# Designing an antibody Fv against a glucose transporter component

The target was a sequence from the glucose-specific EIICBA component of an actinomycete phosphotransferase system, possibly a single domain of that protein. The binder was an antibody Fv. All structures and binding effects described here came from prediction, not measurement.

Target sequence: MSKVDQILAGLGGPGNIVEVEGCITRLRVEVKDPQQVDQPALKSAGAHGVVMAGNAVQVVVGPTADALAEDINDLL

Starting design: VH: QVQLVQSGAEVRKPGASVKVSCKASGDSFSLSYISWVRQAPGQGLEWMGGIIVIFGFTNYAQAFQGRVTITANESTSTAYMELSSLRSEDTAIYYCAREDLFGEGLHYWGAGTLVTVSS VL: DIQMTQSPSTLSASIGDRVTITCRASEGISNNTAWYQQKPGKAPKLLIYKYNNLNSGAPSRFSGSGSGTDFTLTISSLQPDDFATYYCQQDSHDTLTFGGGTKLEIK

Backbone model:
């Protein structure tokens, strides 16, 4: 599985994502159901950290954040 | 209410290092992104780098990579910026600024710390 | 790194004028841009976030617009308190980048 596919799965799949944008070194994500977010899976996919507040999810991915956000949005 | 209190003015010789502190008051220091921004006399704002406090995750502007180190201490709610190998061109006001991770924009700014580099 | 080209660098205007300041990114950026006001001897102050959202406490005569690479700050009717330097800022591409600034002076 690609890094993009692993991150998507950790976010609960494409159907669980409302929006994704890159912000410096992190993905800023809004999800439909926060219960579907698998933080251990996101860390296994290479995230340096994950933090959540309700439906808002921040995934720290490093300098590739904008490229990952673009690739994720291409698959939605 | 968030306030950012910075350490006092510094004078240094070329080749030295300087470490500036930024103490945050209020809640949620861990859930913040602390940026360091400098402004040389008569010049614009120049971002140096920042830290995602809860993870200790740093990123730096390319111009400062290798010379700047940004750290944070959650127990004291204090961020630090250390700039090494100082030159006269590093004379500037150094600001810390805070964005809440789930908020928008650099809402909170320190008053700035003047660092003067002279022989 | 993204270059943020801000124009004009200096603008002279009279009280009551409509003022526009532009910022152009060297490549496409998200609408997650901001505008800051800075007065001499003071830290910058956030005016606009996410390109067109007025920050709490900022006067309603300030507005933001734009998309893609081009973003604009507008002051609908210039007031004495508005004479300051203005900076745009973006946070795409793993860095924060400020524009070069626009010094707004009394004519």
């Amino acid at each position: 599985m690609s890094k993009v596919d692993q991150i998507l799965a950790g976010l609960g799949g494409p159907g669980n994502i409302v929006e994704v944008e890159g912000c410096i070194t992190r993905l800023r994500v809004e999800v439909k159901d926060p219960q579907q977010v698998d933080q251990p899976a996101l860390k296994s996919a290479g995230a340096h950290g994950v933090v959540m507040a309700g439906n808002a999810v921040q995934v720290v991915v490093g300098p590739t954040a904008d490229a990952l956000a673009e690739d994720i949005n291409d698959l939605l | 209410q968030v306030q950012l209190v910075q350490s006092g003015a510094e004078v240094r010789k070329p080749g030295a290092s300087v470490k500036v502190s930024c103490k945050a008051s209020g809640d949620s220091f861990s859930l913040s992104y602390i940026s360091w921004v400098r402004q040389a006399p008569g010049q614009g704002l120049e971002w140096m780098g920042g830290i995602i406090v809860i993870f200790g995750f740093t990123n730096y502007a390319q111009a400062f990579q290798g010379r700047v180190t940004i750290t944070a201490n959650e127990s004291t709610s204090t961020a630090y910026m250390e700039l090494s190998s100082l030159r006269s061109e590093d004379t500037a006001i150094y600001y810390c600024a805070r964005e809440d991770l789930f908020g928008e924009g650099l809402h909170y700014w320190g008053a700035g710390t003047l660092v003067t580099v002279s022989s | 790194d993204i270059q943020m080209t801000q124009s004009p660098s200096t603008l002279s205007a009279s009280i009551g004028d409509r003022v526009t300041i532009t910022c152009r990114a060297s490549e496409g950026i998200s609408n997650n841009t901001a505008w800051y006001q800075q007065k001499p001897g003071k830290a910058p102050k956030l005016l606009i976030y996410k390109y067109n959202n007025l920050n709490s406490g900022a006067p309603s005569r300030f507005s933001g617009s734009g998309s893609g690479t081009d973003f604009t700050l507008t002051i609908s009717s210039l007031q004495p308190d508005d004479f300051a330097t203005y900076y745009c800022q973006q946070d795409s591409h793993d860095t924060l980048t400020f524009g070069g600034g626009t010094k707004l002076e009394i004519k």

Binder residues carry the prefix H: (heavy chain) or L: (light chain), and target residues have none. Numbering is sequential along each chain.

The site lay mainly on β-strands, with a hydrophobic stretch including V51 and V60 beside the charged E21, R26 and R28. It also took in the loops bearing I24, T25, G62 and P63, and the helical residue D66. Each candidate was built from the best design so far and compared with it.

## The hydrophobic strands and neighboring loops

Under H:F57Y and L:D94A, predicted affinity for the target went up. In CDR-H2, the tyrosine still lay against T25, H48 and V60, though in this model it no longer reached G62. In CDR-L3, the alanine stayed against P63 but lost a backbone hydrogen bond with I24. These contacts did not explain the gain. Both replacements were carried forward.

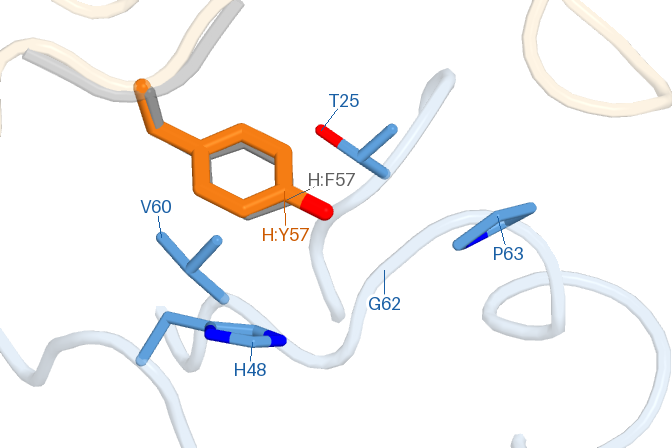
H:F57Y near T25, H48 and V60, with the old side chain in gray, the new one in orange and target residues in blue. Here and below, any dashes link polar atoms that lie close in one sampled model; some don't hold up in repeat predictions, and the text doesn't count them.

With H:F102L and L:D91L, the modelled complex seemed far more loosely bound. H:F102 in CDR-H3 had covered V51, M52, A53, A56 and Q58, whereas leucine reached only V51 and A53. L:L91 kept its backbone bond with I24 but stopped packing there. Losing the broad ring was a plausible cause, though either replacement could have contributed.

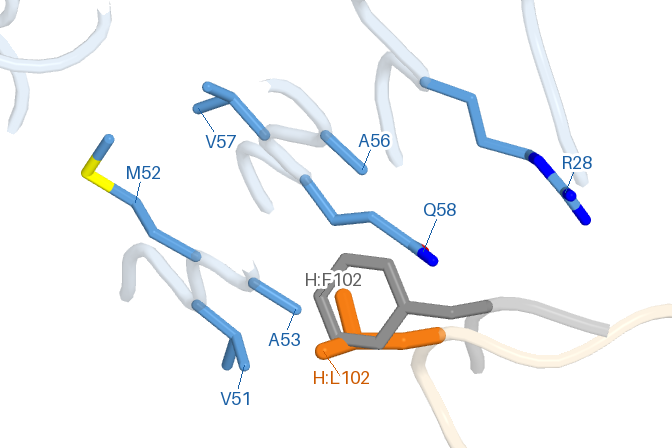
H:F102L beside V51, M52, A53, A56 and Q58.

The pair H:F55E and L:T95L was predicted to be strongly affinity-reducing. H:F55 had rested on G49, V50, V51 and V60. Glutamate instead hydrogen-bonded to H48, and the binder shifted position. L:T95 had only grazed I24, and leucine made no lasting contact, so placing a charge at the hydrophobic patch was the likelier fault.

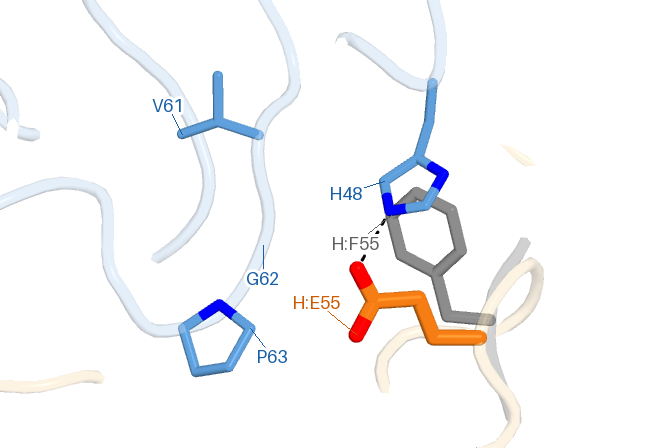
H:F55E near H48 and G62, with the old binder laid onto the new pose.

## The edge at E21 and the surface around V60

Under L:N32L, computed affinity rose. This CDR-L1 asparagine had scarcely reached E21, but leucine settled against both E21 and C23, probably filling space left open. Nearby, L:H93 gained a backbone bond with I24 and engaged D66 through its side chain instead of its backbone. The candidate became the best design so far.

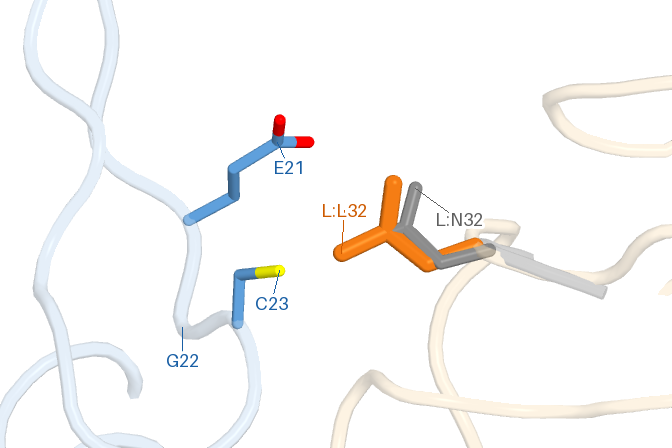
L:N32L beside E21, G22 and C23.

With H:I52W, the complex was predicted to be much more loosely bound. Isoleucine had contacted V60, and tryptophan extended to R26 as well. However, H:L101 lost its packing with R26 and its backbone bond to R28, H:F102 left V51, and L:K50 came near the like-charged R28. The bulky indole apparently crowded CDR-H3 out of place.

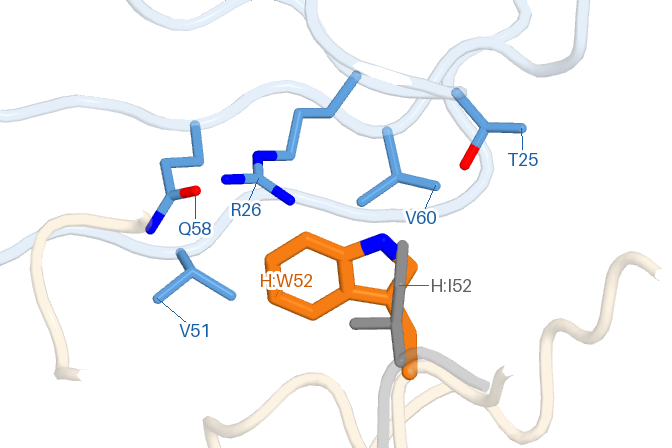
H:I52W near R26, V51 and V60.

The candidate carrying H:F55P and L:D91E was classed as strongly affinity-reducing in the prediction. It could not be placed reliably on the target, so its contacts were unknown. Proline removed the ring that had covered the V51 patch and may have distorted CDR-H2, but this candidate could not separate that effect from the change beside I24.

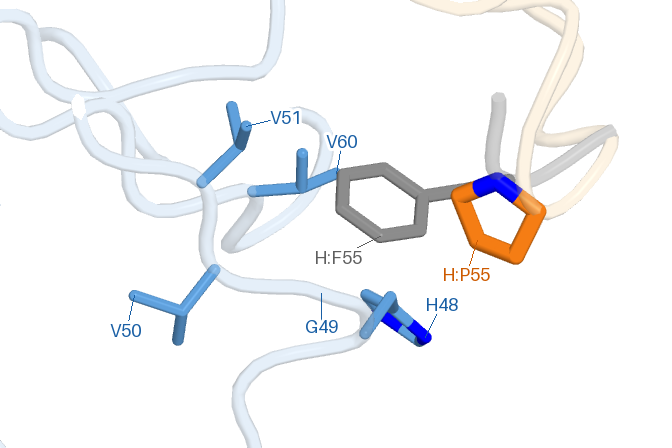
H:F55P laid onto the earlier design's pose, near G49, V50, V51 and V60.

Under L:L32F, predicted affinity went down. Phenylalanine kept the contact with C23 but not with E21, while L:D91 and L:H93 both lost their backbone bonds with I24. A rigid ring seemed to fit this edge less well than leucine, disturbing the adjacent CDR-L3.

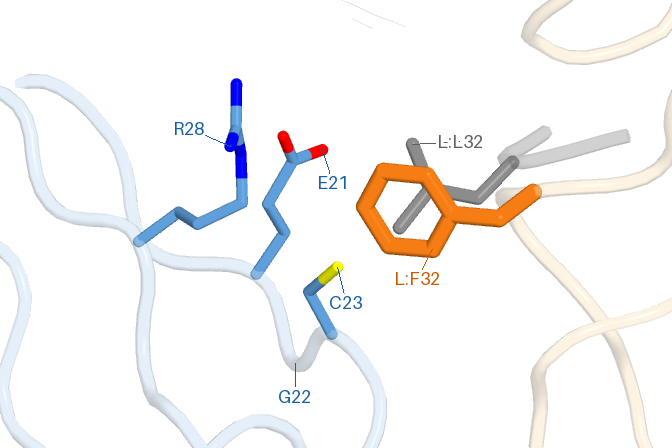
L:L32F beside E21, G22 and C23.

## The charged rim and the loops behind it

With H:E104Y, the modelled complex seemed more tightly bound. This CDR-H3 glutamate had formed a salt bridge with R28 but also sat close to the negative E21. Tyrosine lay against R28 and hydrogen-bonded to E21. Suiting both neighbors apparently outweighed losing that salt bridge and another between L:K50 and E21. The replacement was kept.

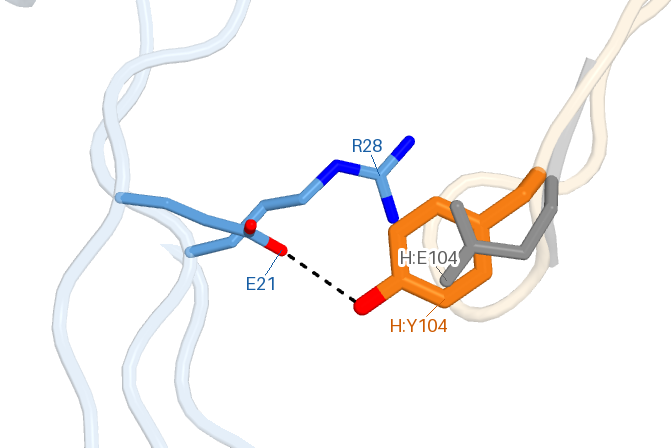
H:E104Y with E21 and R28.

The replacement L:H93V was computed to be strongly affinity-reducing. Histidine had made a backbone bond with I24 while both touching and hydrogen-bonding to D66. Valine held no persistent contact, and H:L101 also came away from R26. A short, nonpolar side chain probably could not anchor CDR-L3 to the aspartate.

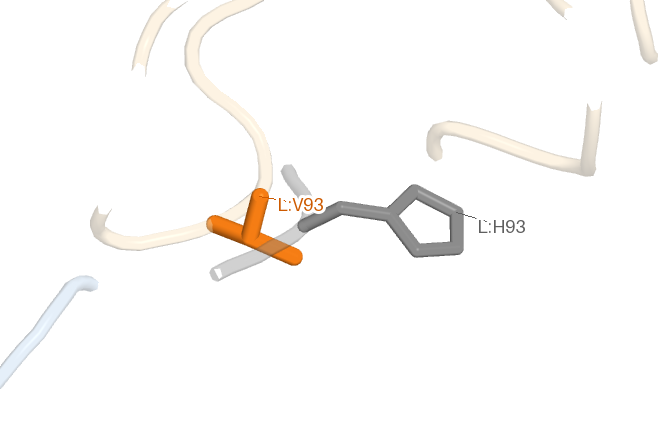
L:H93V, with the old binder laid onto the new pose and no target residue close enough to draw.

Under H:Y57F and L:L32D, predicted affinity fell sharply. Phenylalanine made the same contacts as tyrosine, which by now included G62 again. Aspartate gave up leucine's packing with E21 and C23 and put a negative charge beside E21, and L:H93 lost its backbone bond with I24. The contacts therefore pointed mainly to the aspartate.

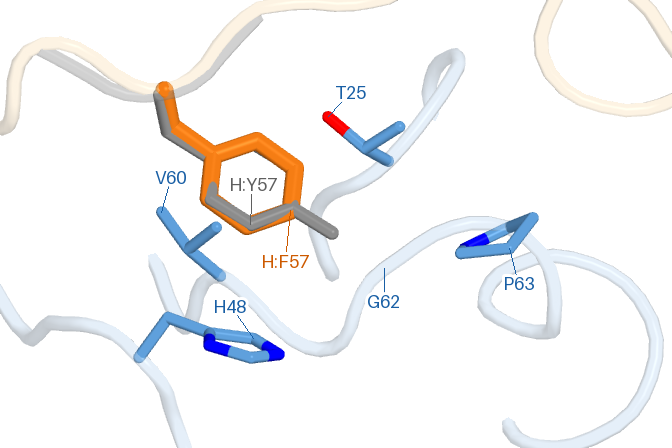
H:Y57F near T25, H48, V60 and G62.

With H:F55L and L:L32K, the modelled complex seemed far more loosely bound. Lysine traded the packing at E21 and C23 for a salt bridge with D66 and a hydrogen bond to the G22 backbone. H:L55 met only H48, and the binder moved on the target. The new polar bonds evidently did not compensate for losing both hydrophobic footholds.

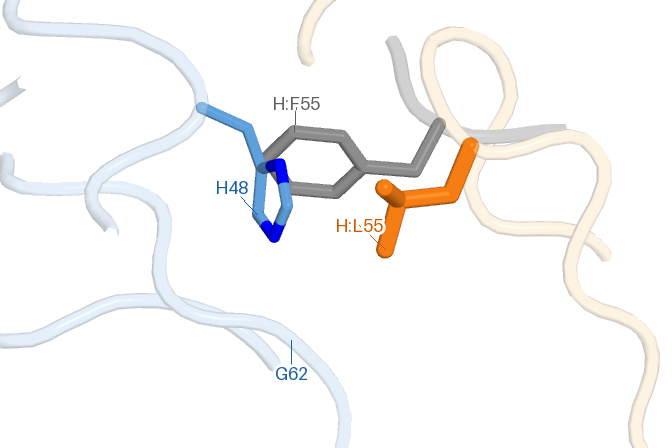
H:F55L near H48 and G62, with the old binder laid onto the new pose.

Together, H:G103E and L:D91E were predicted to be affinity-enhancing. H:E103 kept glycine's backbone bond to R28 without adding a salt bridge. The longer L:E91 preserved the contacts with I24 and also reached C23, a possible source of the gain, although H:E99 lost a salt bridge with R26. Both replacements were carried forward. The result also suggested that proline had been the problem in the earlier L:D91E candidate.

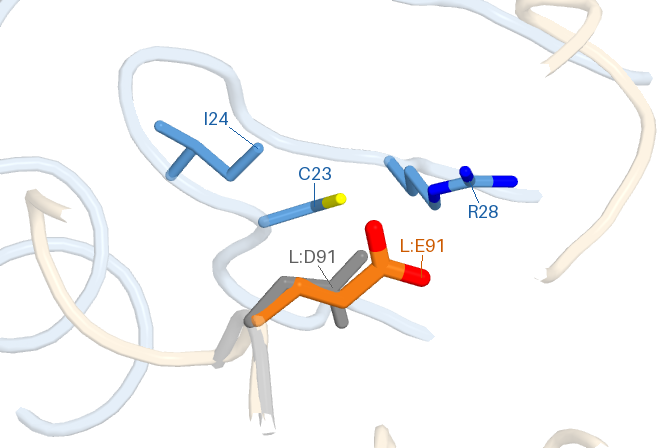
L:D91E beside C23, I24 and R28.

## Heavy-chain side chains and CDR-L3

Under H:Y57M and H:Y104F, computed affinity declined. Methionine retained T25, H48 and V60 but missed G62. Phenylalanine still lay against R28 but lacked the hydroxyl that had bonded to E21. Either loss could have mattered, and the return of the salt bridge between L:K50 and E21 did not offset them.

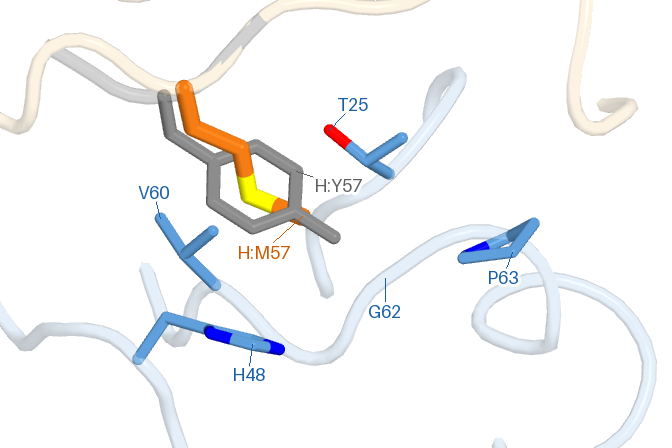
H:Y57M near T25, H48, V60 and G62.

With H:Y57T and L:H93Y, the complex was predicted to be more loosely bound. The small threonine only brushed H48 and V60, leaving T25 and G62. L:Y93 kept the backbone bond with I24 and still touched D66, but no longer hydrogen-bonded to it. Both positions gave something up, so neither could be singled out.

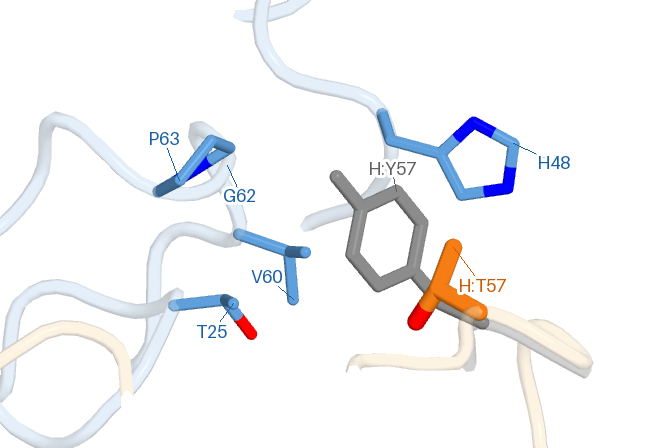
H:Y57T near T25, H48, V60 and G62.

The combination of H:F55L and H:L101A was computed to be strongly affinity-reducing. This time H:L55 stayed on G49 and V60, but it missed V50 and V51. Alanine preserved the backbone bonds to R28 and Q58 while losing the side-chain contact with R26. H:Y104 also lost its bond to E21. Shrinking both side chains probably left the interface underfilled.

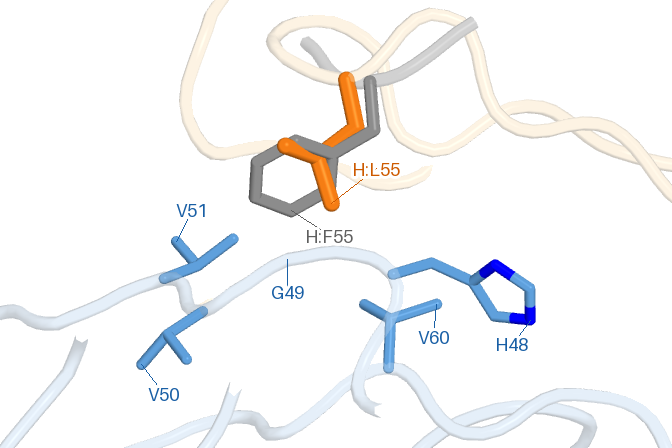
H:F55L beside G49, V50, V51 and V60.

Under H:D100S and H:L101I, predicted affinity went down. Position H:100 remained at the margin, near R28. Isoleucine retained leucine's contacts and added packing with V51 and a backbone bond to R26, so the contacts did not account for the decline. Removing a negative charge near the arginines, or straining the loop with a β-branched residue, might have been responsible.

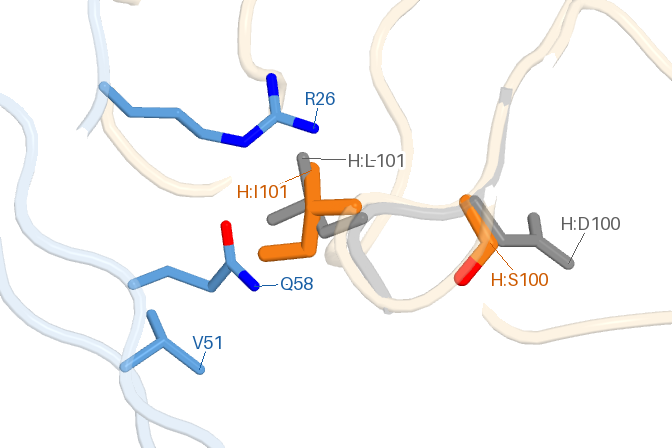
H:L101I and H:D100S near R26, V51 and Q58.

With H:F55R, the modelled complex seemed much more loosely bound. Arginine left G49, V50, V51 and V60 for H48, while H:Y57 lost T25 and V60. Because this replacement was made alone, it gave the clearest evidence for the phenylalanine, whose flat, nonpolar ring probably steadied CDR-H2 on the strands.

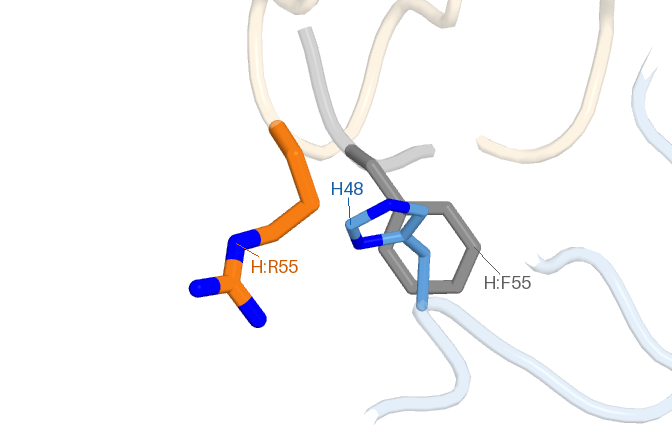
H:F55R near H48, with the old binder laid onto the new pose.

The pair L:S92A and L:A94S was predicted to be affinity-neutral. Position L:92 still skimmed G22, C23, I24 and D66, and L:94 still rested against P63. Exchanging these small residues left their contacts unchanged, and the best design so far was retained.

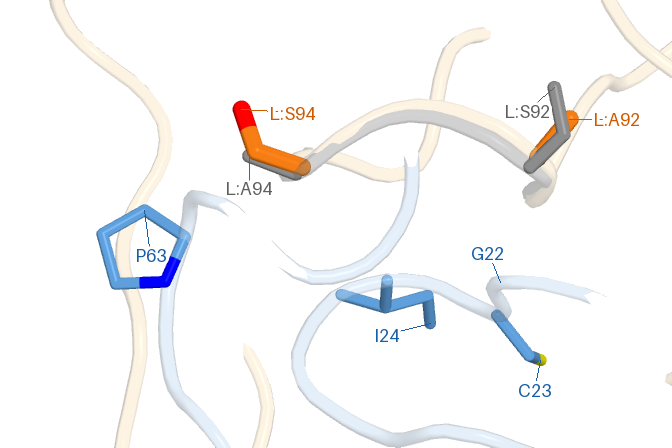
L:A94S and L:S92A near G22, C23, I24 and P63.

## What the target wanted from a binder

The best design overall carried H:F57Y, H:G103E, H:E104Y, L:N32L, L:D91E and L:D94A. It was predicted to bind far more tightly than the starting design, with a confidently modelled interface.

Final design: VH: QVQLVQSGAEVRKPGASVKVSCKASGDSFSLSYISWVRQAPGQGLEWMGGIIVIFGYTNYAQAFQGRVTITANESTSTAYMELSSLRSEDTAIYYCAREDLFEYGLHYWGAGTLVTVSS VL: DIQMTQSPSTLSASIGDRVTITCRASEGISNLTAWYQQKPGKAPKLLIYKYNNLNSGAPSRFSGSGSGTDFTLTISSLQPDDFATYYCQQESHATLTFGGGTKLEIK

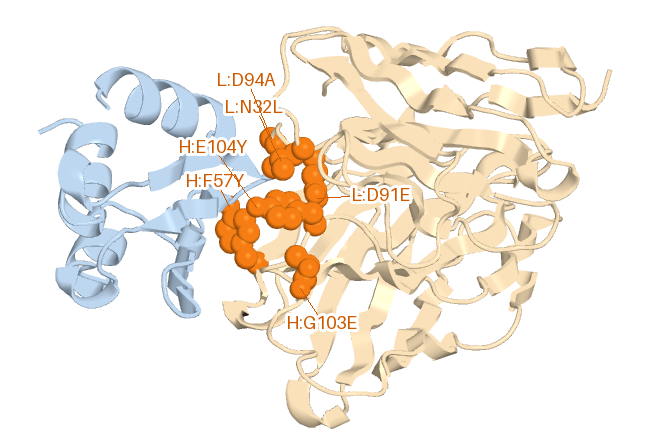
The final complex, with the target in pale blue, the binder in pale orange and side chains that differ from the start as orange spheres.

The predictions favored aromatic cover for the hydrophobic strands: phenylalanine at H:55 over V51 and V60, phenylalanine at H:102 over V51 to A53, and tyrosine at H:57 beside T25 and H48. The evidence was firmest for H:55, since the other two were changed only in pairs. Between these rings, the favored design kept medium-sized aliphatic residues, isoleucine at H:52 and leucine at H:101.

At the rim, the predictions favored side chains matched to their neighbors: leucine at L:32 against E21 and C23, tyrosine at H:104 linking E21 and R28, and histidine at L:93 bonding to D66. Glutamates at L:91 and H:103 were favored as a pair, and small residues sufficed at L:92 and L:94. The predictions argued against charged or smaller residues at H:55, extra bulk at H:52 or L:32, and negative charge next to E21. New contacts tended not to help when they came at the cost of the hydrophobic packing or CDR-L3's hold on I24 and D66.